The target was the bacterial zeta toxin, with the sequence: MDGEFIRLEAKRYARSNRKNYVKKFILDESISENPIAIFMGGSPGAGKTETSKGFIDHSLRSGVVISRIDPDEIRNTLPGYTGDNSSLFQHASSLAASNLILHCIKHKNNFLFDSTLSNYESIRNDILKCIDNGFSLVIIYVHQDPIMSYKFTKERRELDRRHITKEVFINSLFKSLESVKKLHVEFNSNISFFVIHKDILKDSAKPYFGFDKIDRYIRIEYSKDELRKVLD

The starting binder was a nanobody, numbered sequentially along its chain: EVQLVESGGGLVQPGGSLRLSCVGSGRIPPTYIMGWYRQAPGQEPEFLARIGFVALIDYADSVKGRFTISRDLAKSTVYLQMDYLKPEDTAVYYCNAYNQATGEEAWGQGTQVTVSS

Folding the sequences together gives this model.
């Protein structure tokens, strides 16, 4: 089947099924007079999904319901998705996620967007809309050693049939950090920033409050070229 | 203006437990960092624990494993569960709310905890 045809059909399906995606992923109980938007950042495989689900679970126990928007979960619903063809569905899953975010902004749903934040312009526009609509804004950047993060993306490929190439991983890692730094500079007075420093070898997840000393808490010890050589 | 009221202090024997509560007079935005401090007579204030949102938690080494902070956003309340209390835990315990974006801070009036046989 033609890849361009599959890509266009996935986009058409995402548009035609907006209401079904709202019904599937957006919890009515997350509507709030004081809405909260949480944007996750970090490389693929850093542990964002585990972290985001934990925060939502703790939030529920604290009496706050948060709808989780995850482009990967949306992708799994798209007709024709087999896992091995994941690149054909990137635009459709991003479009559906964007529509869910806009729905939450309009209706004042508490939401968490579980993504890498590698698309600075798209996230910036969503943040501006959240500010205009009275949302409290949080960014949580999840840091993991890049070698371990890439290993986890390969393990996820086997389990979830989601394919991420080495180049896509490296670019997402660096763009995610670059985007969070830019957002911090622009929105420091509007957004609460948190860094979760995960160290899987120590079974630890250390939080840092704010981004003022990001060099101190988040360092990519490798250049892109060094990562190309050491990643398997 | 955020106003904070601590409760749950009292007299307890060594090895005992207490649960402190800190209630906000109005809605405390989830972006505030909530914390617990204590001050014994003649001592500098001591940081104990802080919580960002509901799960970003940091403890002082002196209380790790004995104290647990938690937060209920809907009730605008922060808790400090204190287990295996020692005489050296005797102090006035203060709740703190901190807005990292503005630097605005609020403190409670404190609640006395006394650990004595």
């Amino acid at each position: 089947m033609d890849g361009e045809f599959i890509r266009l059909e996935a986009k058409r399906y995402a548009r035609s099924n907006r209401k079904n995606y709202v019904k599937k992923f957006i919890l009515d109980e997350s509507i709030s007079e004081n809405p909260i938007a949480i944007f996750m950042g970090g490389s693929p495989g850093a542990g964002k999904t585990e972290t985001s689900k934990g925060f939502i679970d703790h939030s529920l126990r604290s009496g706050v319901v948060i709808s989780r928007i995850d482009p990967d979960e949306i992708r799994n619903t798209l007709p024709g998705y087999t896992g091995d063809n994941s690149s054909l569905f990137q635009h459709a899953s991003s479009l559906a996620a964007s529509n869910l975010i806009l729905h939450c902004i309009k209706h004042k749903n508490n939401f968490l967007f579980d993504s890498t934040l590698s698309n600075y312009e798209s996230i910036r526009n969503d943040i501006l809309k959240c500010i205009d609509n009275g949302f409290s804004l949080v960014i949580i950047y999840v840091h993991q050693d890049p070698i371990m993060s890439y290993k986890f993306t390969k393990e996820r490929r086997e389990l979830d049939r989601r394919h991420i190439t080495k180049e896509v991983f490296i670019n997402s890692l660096f763009k995610s950090l670059e985007s969070v730094k830019k957002l911090h500079v622009e929105f420091n007075s509007n957004i609460s920033f948190f860094v979760i420093h995960k160290d899987i070898l120590k079974d630890s997840a250390k939080p840092y409050f704010g981004f003022d000393k990001i060099d101190r808490y988040i360092r990519i010890e490798y250049s892109k070229d060094e990562l190309r050589k050491v990643l398997d | 203006e955020v106003q904070l009221v601590e409760s749950g202090g009292g007299l307890v024997q060594p090895g005992g437990s207490l649960r402190l509560s800190c209630v906000g007079s109005g809605r405390i935005p989830p972006t505030y960092i909530m914390g617990w401090y204590r001050q014994a007579p003649g001592q500098e204030p001591e940081f104990l624990a802080r919580i960002g949102f509901v799960a970003l938690i940091d403890y002082a080494d002196s209380v790790k494993g004995r104290f647990t902070i938690s937060r209920d956003l809907a009730k605008s309340t922060v808790y400090l569960q204190m287990d295996y209390l020692k005489p050296e835990d005797t102090a006035v315990y203060y709740c703190n709310a901190y807005n990292q974006a503005t630097g605005e801070e609020a403190w409670g009036q404190g609640t006395q905890v006394t650990v004595s046989s």

All effects described here, like the structures behind them, were predicted by computation rather than measured.

Our model suggested that Pro30→Gly, in the binder's CDR1, did not affect recognition of the target. The proline had rested on the target's Ile36, whereas glycine made no lasting contact. The binder's Phe53 moved onto Ile36, which may have compensated, and the starting design remained the current lead.

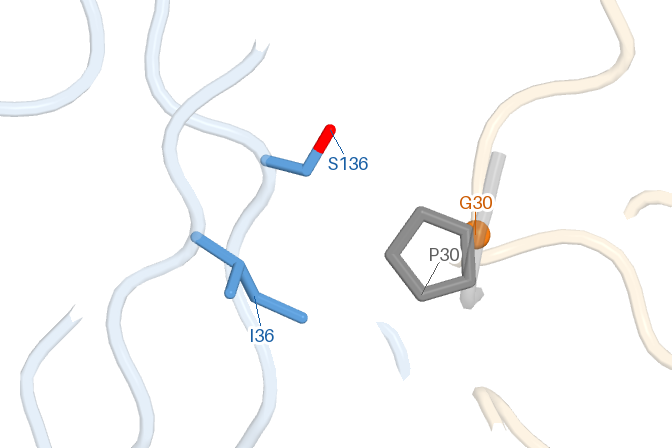
Pro30→Gly beside the target's Ile36 and Ser136, with the old side chain in gray, the new one in orange and target residues in blue. Only one of the repeated predictions is pictured each time, with dashes for its possible hydrogen bonds; the text follows the consensus of the predictions, so the two can differ.

Due to Leu56→Glu in CDR2, the predicted interaction was severely undermined. The leucine had lain against a hydrophobic patch formed by the target's Phe55, Phe194, Ile196, Pro207 and Phe209, and the mutant could not be placed reliably on the target. Burying a carboxylate among these nonpolar groups was probably too costly, and leucine was retained.

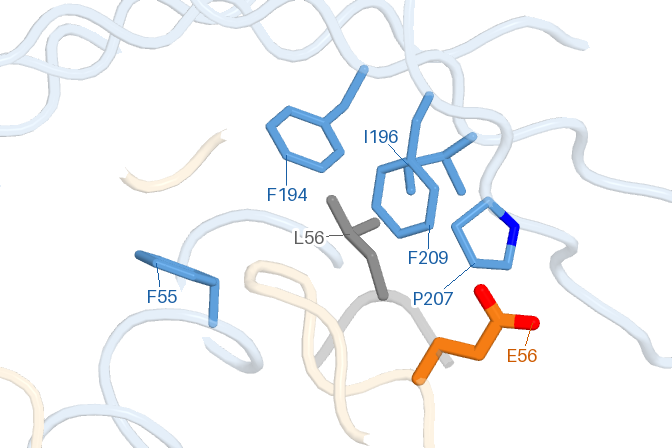
Leu56→Glu with the target's Phe55, Phe194, Ile196, Pro207 and Phe209.

The computed binding call for Gln100→Pro, in CDR3, was a large loss. Glutamine had contacted the target's Ser192 and hydrogen-bonded to the backbone of Phe193, but with proline no credible complex emerged. Proline cannot donate a hydrogen bond and restricts the loop's conformation, either of which could have been responsible. The mutation was dropped.

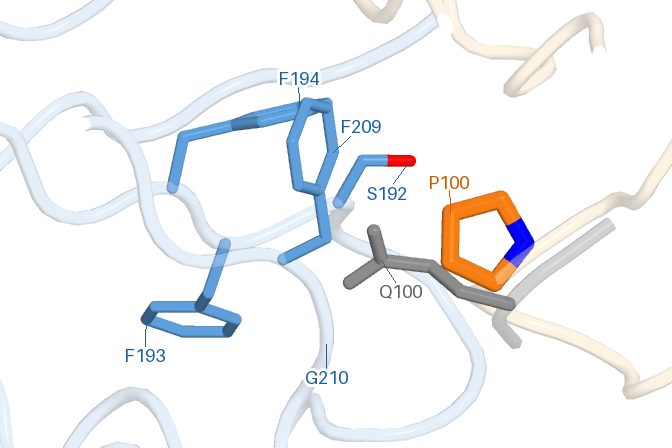
Gln100→Pro with the target's Ser192, Phe193, Phe194, Phe209 and Gly210.

With Val54→Met in CDR2, the modelled association seemed to deteriorate sharply. Valine had sat against His58 and Ser59 on a target helix, and the mutant's binding position was left uncertain. The longer methionine may not have fitted so close to the helix, so valine stayed.

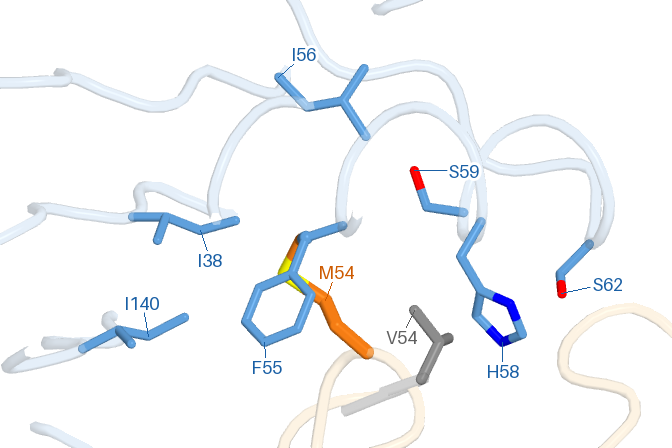
Val54→Met near the target's Phe55, His58, Ser59 and Ser62.

For the Gly52→Phe mutant, in CDR2, binding was expected to be stronger than the current lead's. Glycine had only grazed the target's Phe194 and Phe209, whereas the new ring packed against both and reached Val138, apparently filling a vacant hydrophobic space. Elsewhere, the binder's Arg27 lost its hydrogen bond to the target's Asn34, and its Thr31 lost a backbone hydrogen bond to Ser192, but new contacts included the binder's Asp58 against the target's Phe209. This mutant became the current lead.

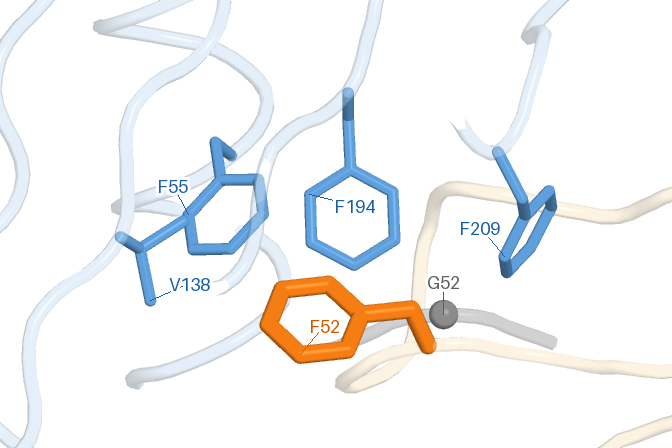
Gly52→Phe with the target's Phe55, Val138, Phe194 and Phe209.

Our model suggested that Gln100→Trp hindered recognition of the target. In the current lead, the glutamine contacted the target's Ser192 and Phe211 and hydrogen-bonded to the backbone of Gly210. Tryptophan touched all three but made no such bond, and although the binder's Asp58 gained a salt bridge to the target's Lys206, several packing contacts elsewhere disappeared. Bulk seemed a poor substitute for a polar bond here, and the mutation was set aside.

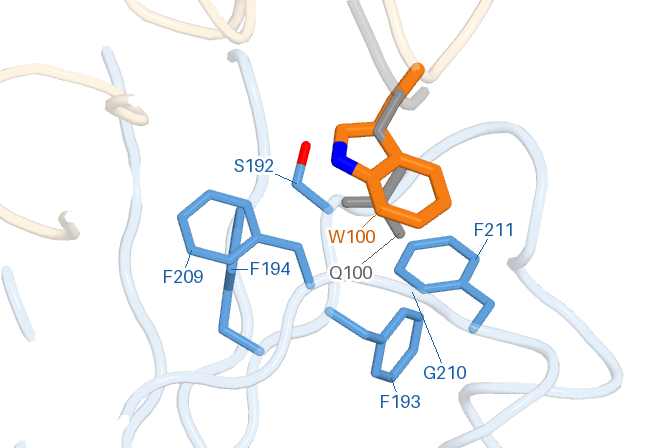
Gln100→Trp with the target's Ser192, Gly210 and Phe211.

Due to Gln100→Asn, the predicted interaction was reinforced. Shorter by one methylene, asparagine gave up the target's Gly210 and Phe211 and instead formed hydrogen bonds to Ser192 and the backbone of Phe193. The binder's Phe52 also gained a contact with the target's Phe55. The shorter amide was probably better placed to pair with this target strand, and it joined Phe52 in the current lead.

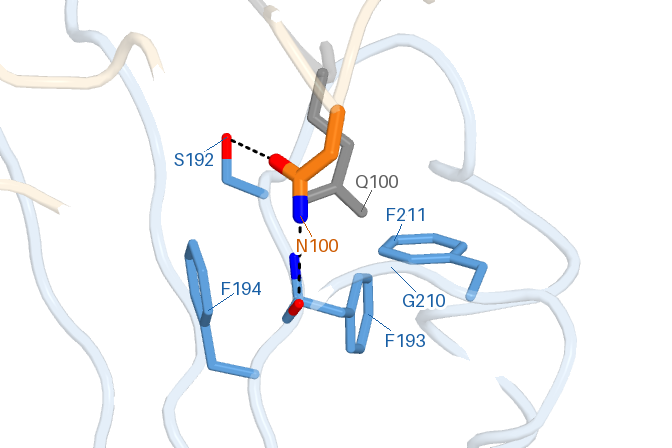
Gln100→Asn with the target's Ser192, Phe193, Gly210 and Phe211.

The computed binding call for Leu56→Gly was a large loss. In the current lead, leucine packed against the target's Phe194 and Ile196, while glycine merely skimmed Phe55 and Phe209. The binder's Asn100 also lost its hydrogen bond to the target's Ser192. Taken with the glutamate mutant, this implied that the patch needed a nonpolar side chain to fill it, and leucine was kept.

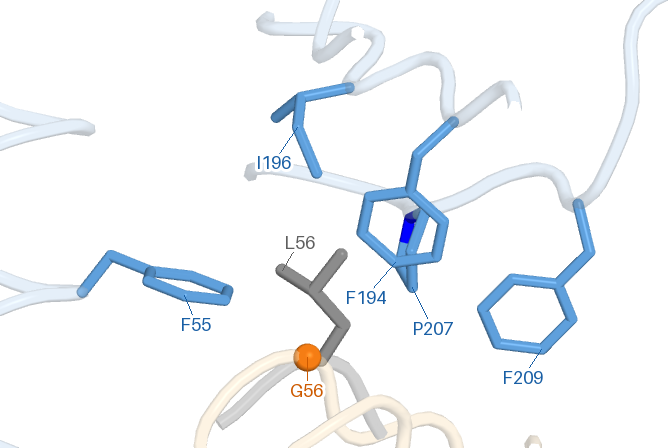
Leu56→Gly with the target's Phe55, Phe194, Ile196 and Phe209.

With Phe53→Ile in CDR2, the modelled association seemed to deteriorate greatly. The phenylalanine had spanned the target's Ile36, Phe55, Ser59, Val64 and Ile66, of which isoleucine retained only Phe55. Hydrophobicity alone thus appeared insufficient, with the reach and flat face of the ring needed to cover this surface. The current lead was unchanged.

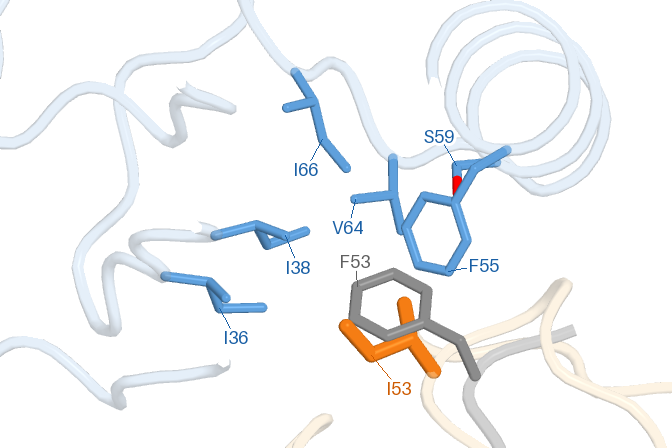
Phe53→Ile with the target's Ile36, Phe55, Ser59, Val64 and Ile66.

For the Phe52→Val mutant, binding was expected to be far weaker than the current lead's. Valine still met the target's Phe194 and Phe209 but lost Phe55 and Val138, and new contacts elsewhere, including a salt bridge from the binder's Asp58 to the target's Lys206, did not make up the difference. Like the original glycine, valine was probably too small for the space, so phenylalanine remained.

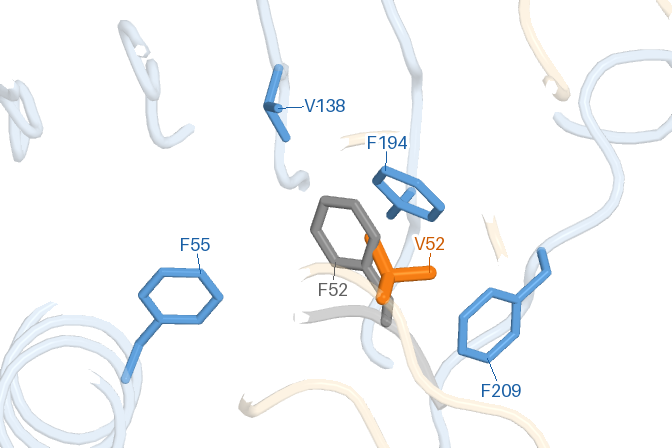
Phe52→Val with the target's Phe55, Val138, Phe194 and Phe209.

Our model suggested that Asn99→Leu, in CDR3, hindered recognition of the target. Both side chains made only marginal contact with the target's Ser192, but in the mutant the binder's neighbouring Asn100 no longer hydrogen-bonded to that serine. Asn99 may therefore have helped to position the loop, and it was preserved.

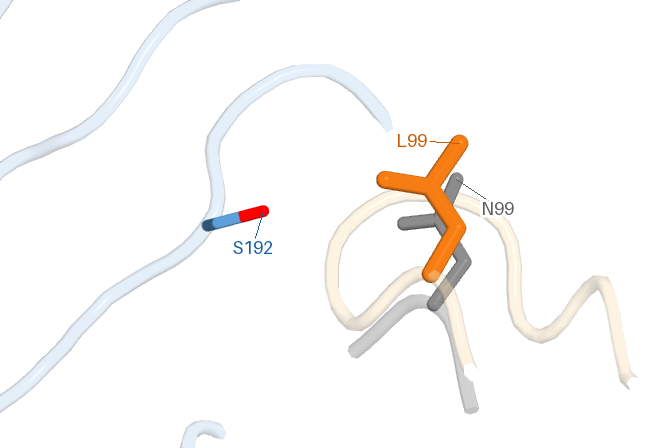
Asn99→Leu beside the target's Ser192.

Due to Thr102→Gln, also in CDR3, the predicted interaction was undermined. Threonine had lightly brushed the target's Ser189, and glutamine found no stable partner. The binder's Ala101 gained a contact with the target's Asn190, but its Asn100 no longer packed against Ser192, again suggesting an indirect effect through the loop. The mutation was not adopted.

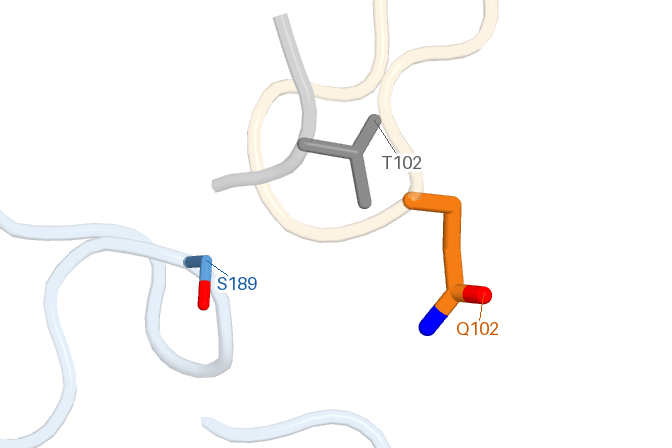
Thr102→Gln beside the target's Ser189.

The computed binding call for Ile57→Tyr, in CDR2, was a large loss. Isoleucine and tyrosine alike lay at the fringe of the target's Pro207 and Phe209, and the only contact lost was between the binder's Pro30 and the target's Ile36. The contacts did not explain an effect of this size. Isoleucine stayed in the current lead.

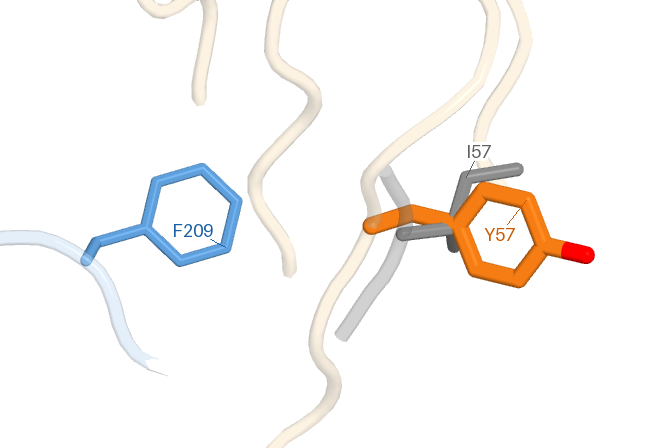
Ile57→Tyr beside the target's Phe209.

With Asn100→Asp, the modelled association seemed to deteriorate. Aspartate lost the hydrogen bonds to the target's Ser192 and Phe193 backbone, keeping only faint contact with those residues, Gly210 and Phe211. It has nearly the shape of asparagine, but its side chain is charged and cannot donate a hydrogen bond. Together with the proline, tryptophan and glutamine results, this pointed to a preference for a short, neutral amide, and asparagine was retained.

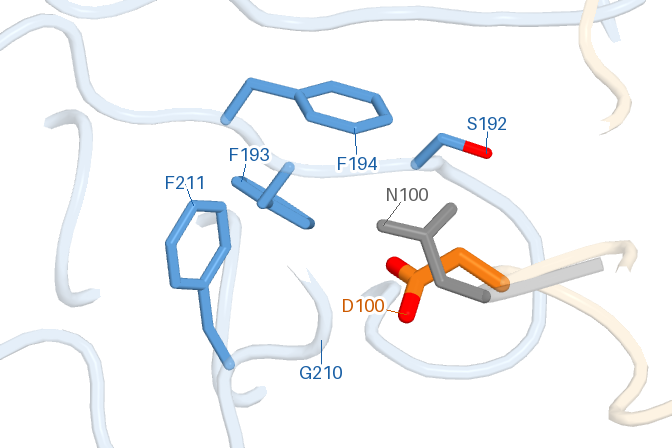
Asn100→Asp with the target's Ser192, Phe193, Gly210 and Phe211.

For the Leu56→Val mutant, binding was expected to be weaker than the current lead's. Valine contacted the target's Phe55, Pro207 and Phe209 in place of Phe194 and Ile196. The penalty was milder than with glycine or glutamate, consistent with a side chain of suitable chemistry but insufficient length. Leucine again stayed.

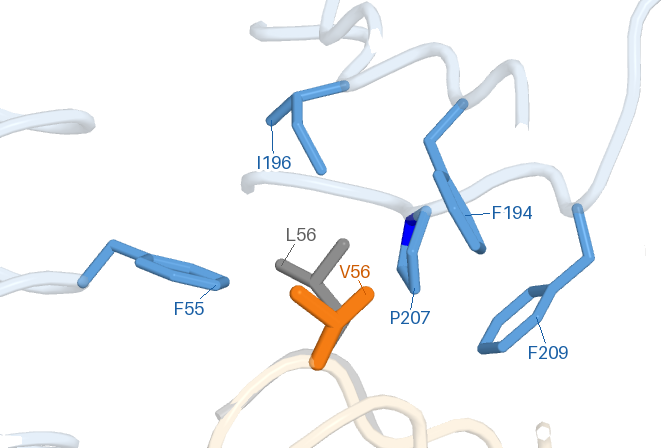
Leu56→Val with the target's Phe55, Phe194, Ile196, Pro207 and Phe209.

Our model suggested that Thr31→Ile, in CDR1, enhanced recognition of the target. Threonine had touched the target's Ile36 and Ser136, and isoleucine kept only Ser136, so the contacts did not account for the gain. Exchanging a hydroxyl for a nonpolar group may have suited the largely hydrophobic surroundings. The mutation was carried into the current lead.

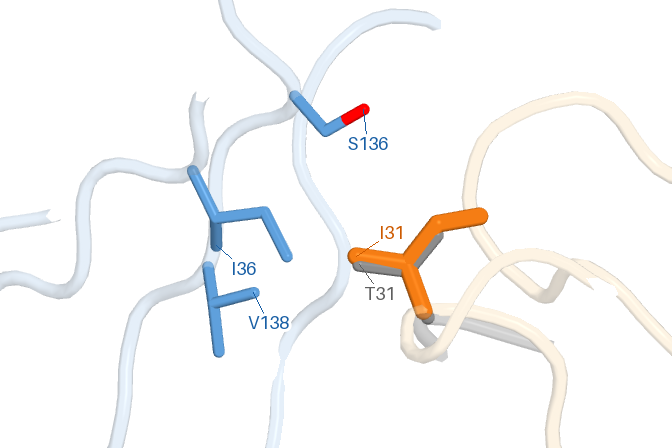
Thr31→Ile with the target's Ile36, Ser136 and Val138.

Despite Arg27→Thr in CDR1, the predicted interaction was essentially undisturbed. In the current lead the arginine only glanced against the target's Asn34, and threonine had no persistent contact. There was apparently little to lose at this position, and arginine was left in place.

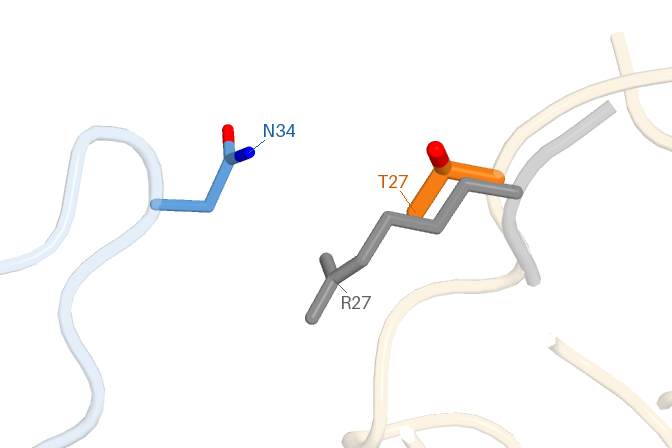
Arg27→Thr beside the target's Asn34.

The best design overall combined Gly52→Phe, Gln100→Asn and Thr31→Ile. Its interface was modelled with confidence, and it was predicted to bind far better than the starting nanobody. Its sequence was: EVQLVESGGGLVQPGGSLRLSCVGSGRIPPIYIMGWYRQAPGQEPEFLARIFFVALIDYADSVKGRFTISRDLAKSTVYLQMDYLKPEDTAVYYCNAYNNATGEEAWGQGTQVTVSS

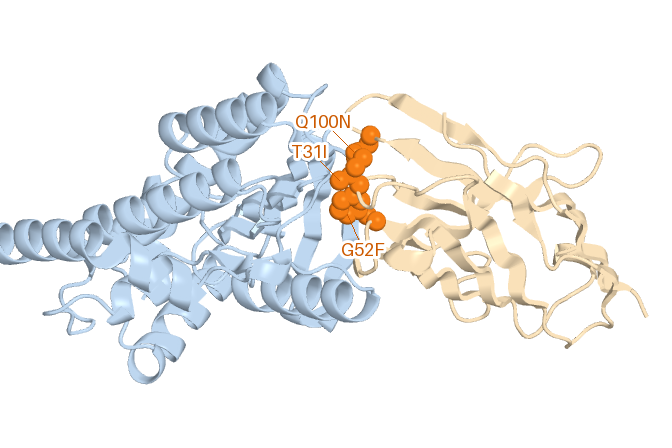
The final complex, with the target in pale blue, the binder in pale orange and the side chains that differ from the start as orange spheres.

Taken together, the predictions favoured a binder that covered the target's hydrophobic strands and adjacent helix with large nonpolar side chains from CDR2. They favoured an aromatic ring at binder position 52, against the target's Phe55, Val138, Phe194 and Phe209, and another at position 53, against Ile36, Phe55 and Ser59. Position 56 was best served by leucine, which reached the target's Phe194 and Ile196, and position 54 by the compact valine beside His58. In CDR3, the preference was for asparagine at position 100, hydrogen-bonded to the target's Ser192 and Phe193 backbone, with the binder's Asn99 and Thr102 left intact. In CDR1, isoleucine was preferred to threonine at position 31, while positions 27 and 30 tolerated the substitutions tried.

The predictions disfavoured smaller side chains at binder positions 52, 53 and 56, a negative charge at 56 or 100, proline or tryptophan at 100, methionine at 54 and tyrosine at 57.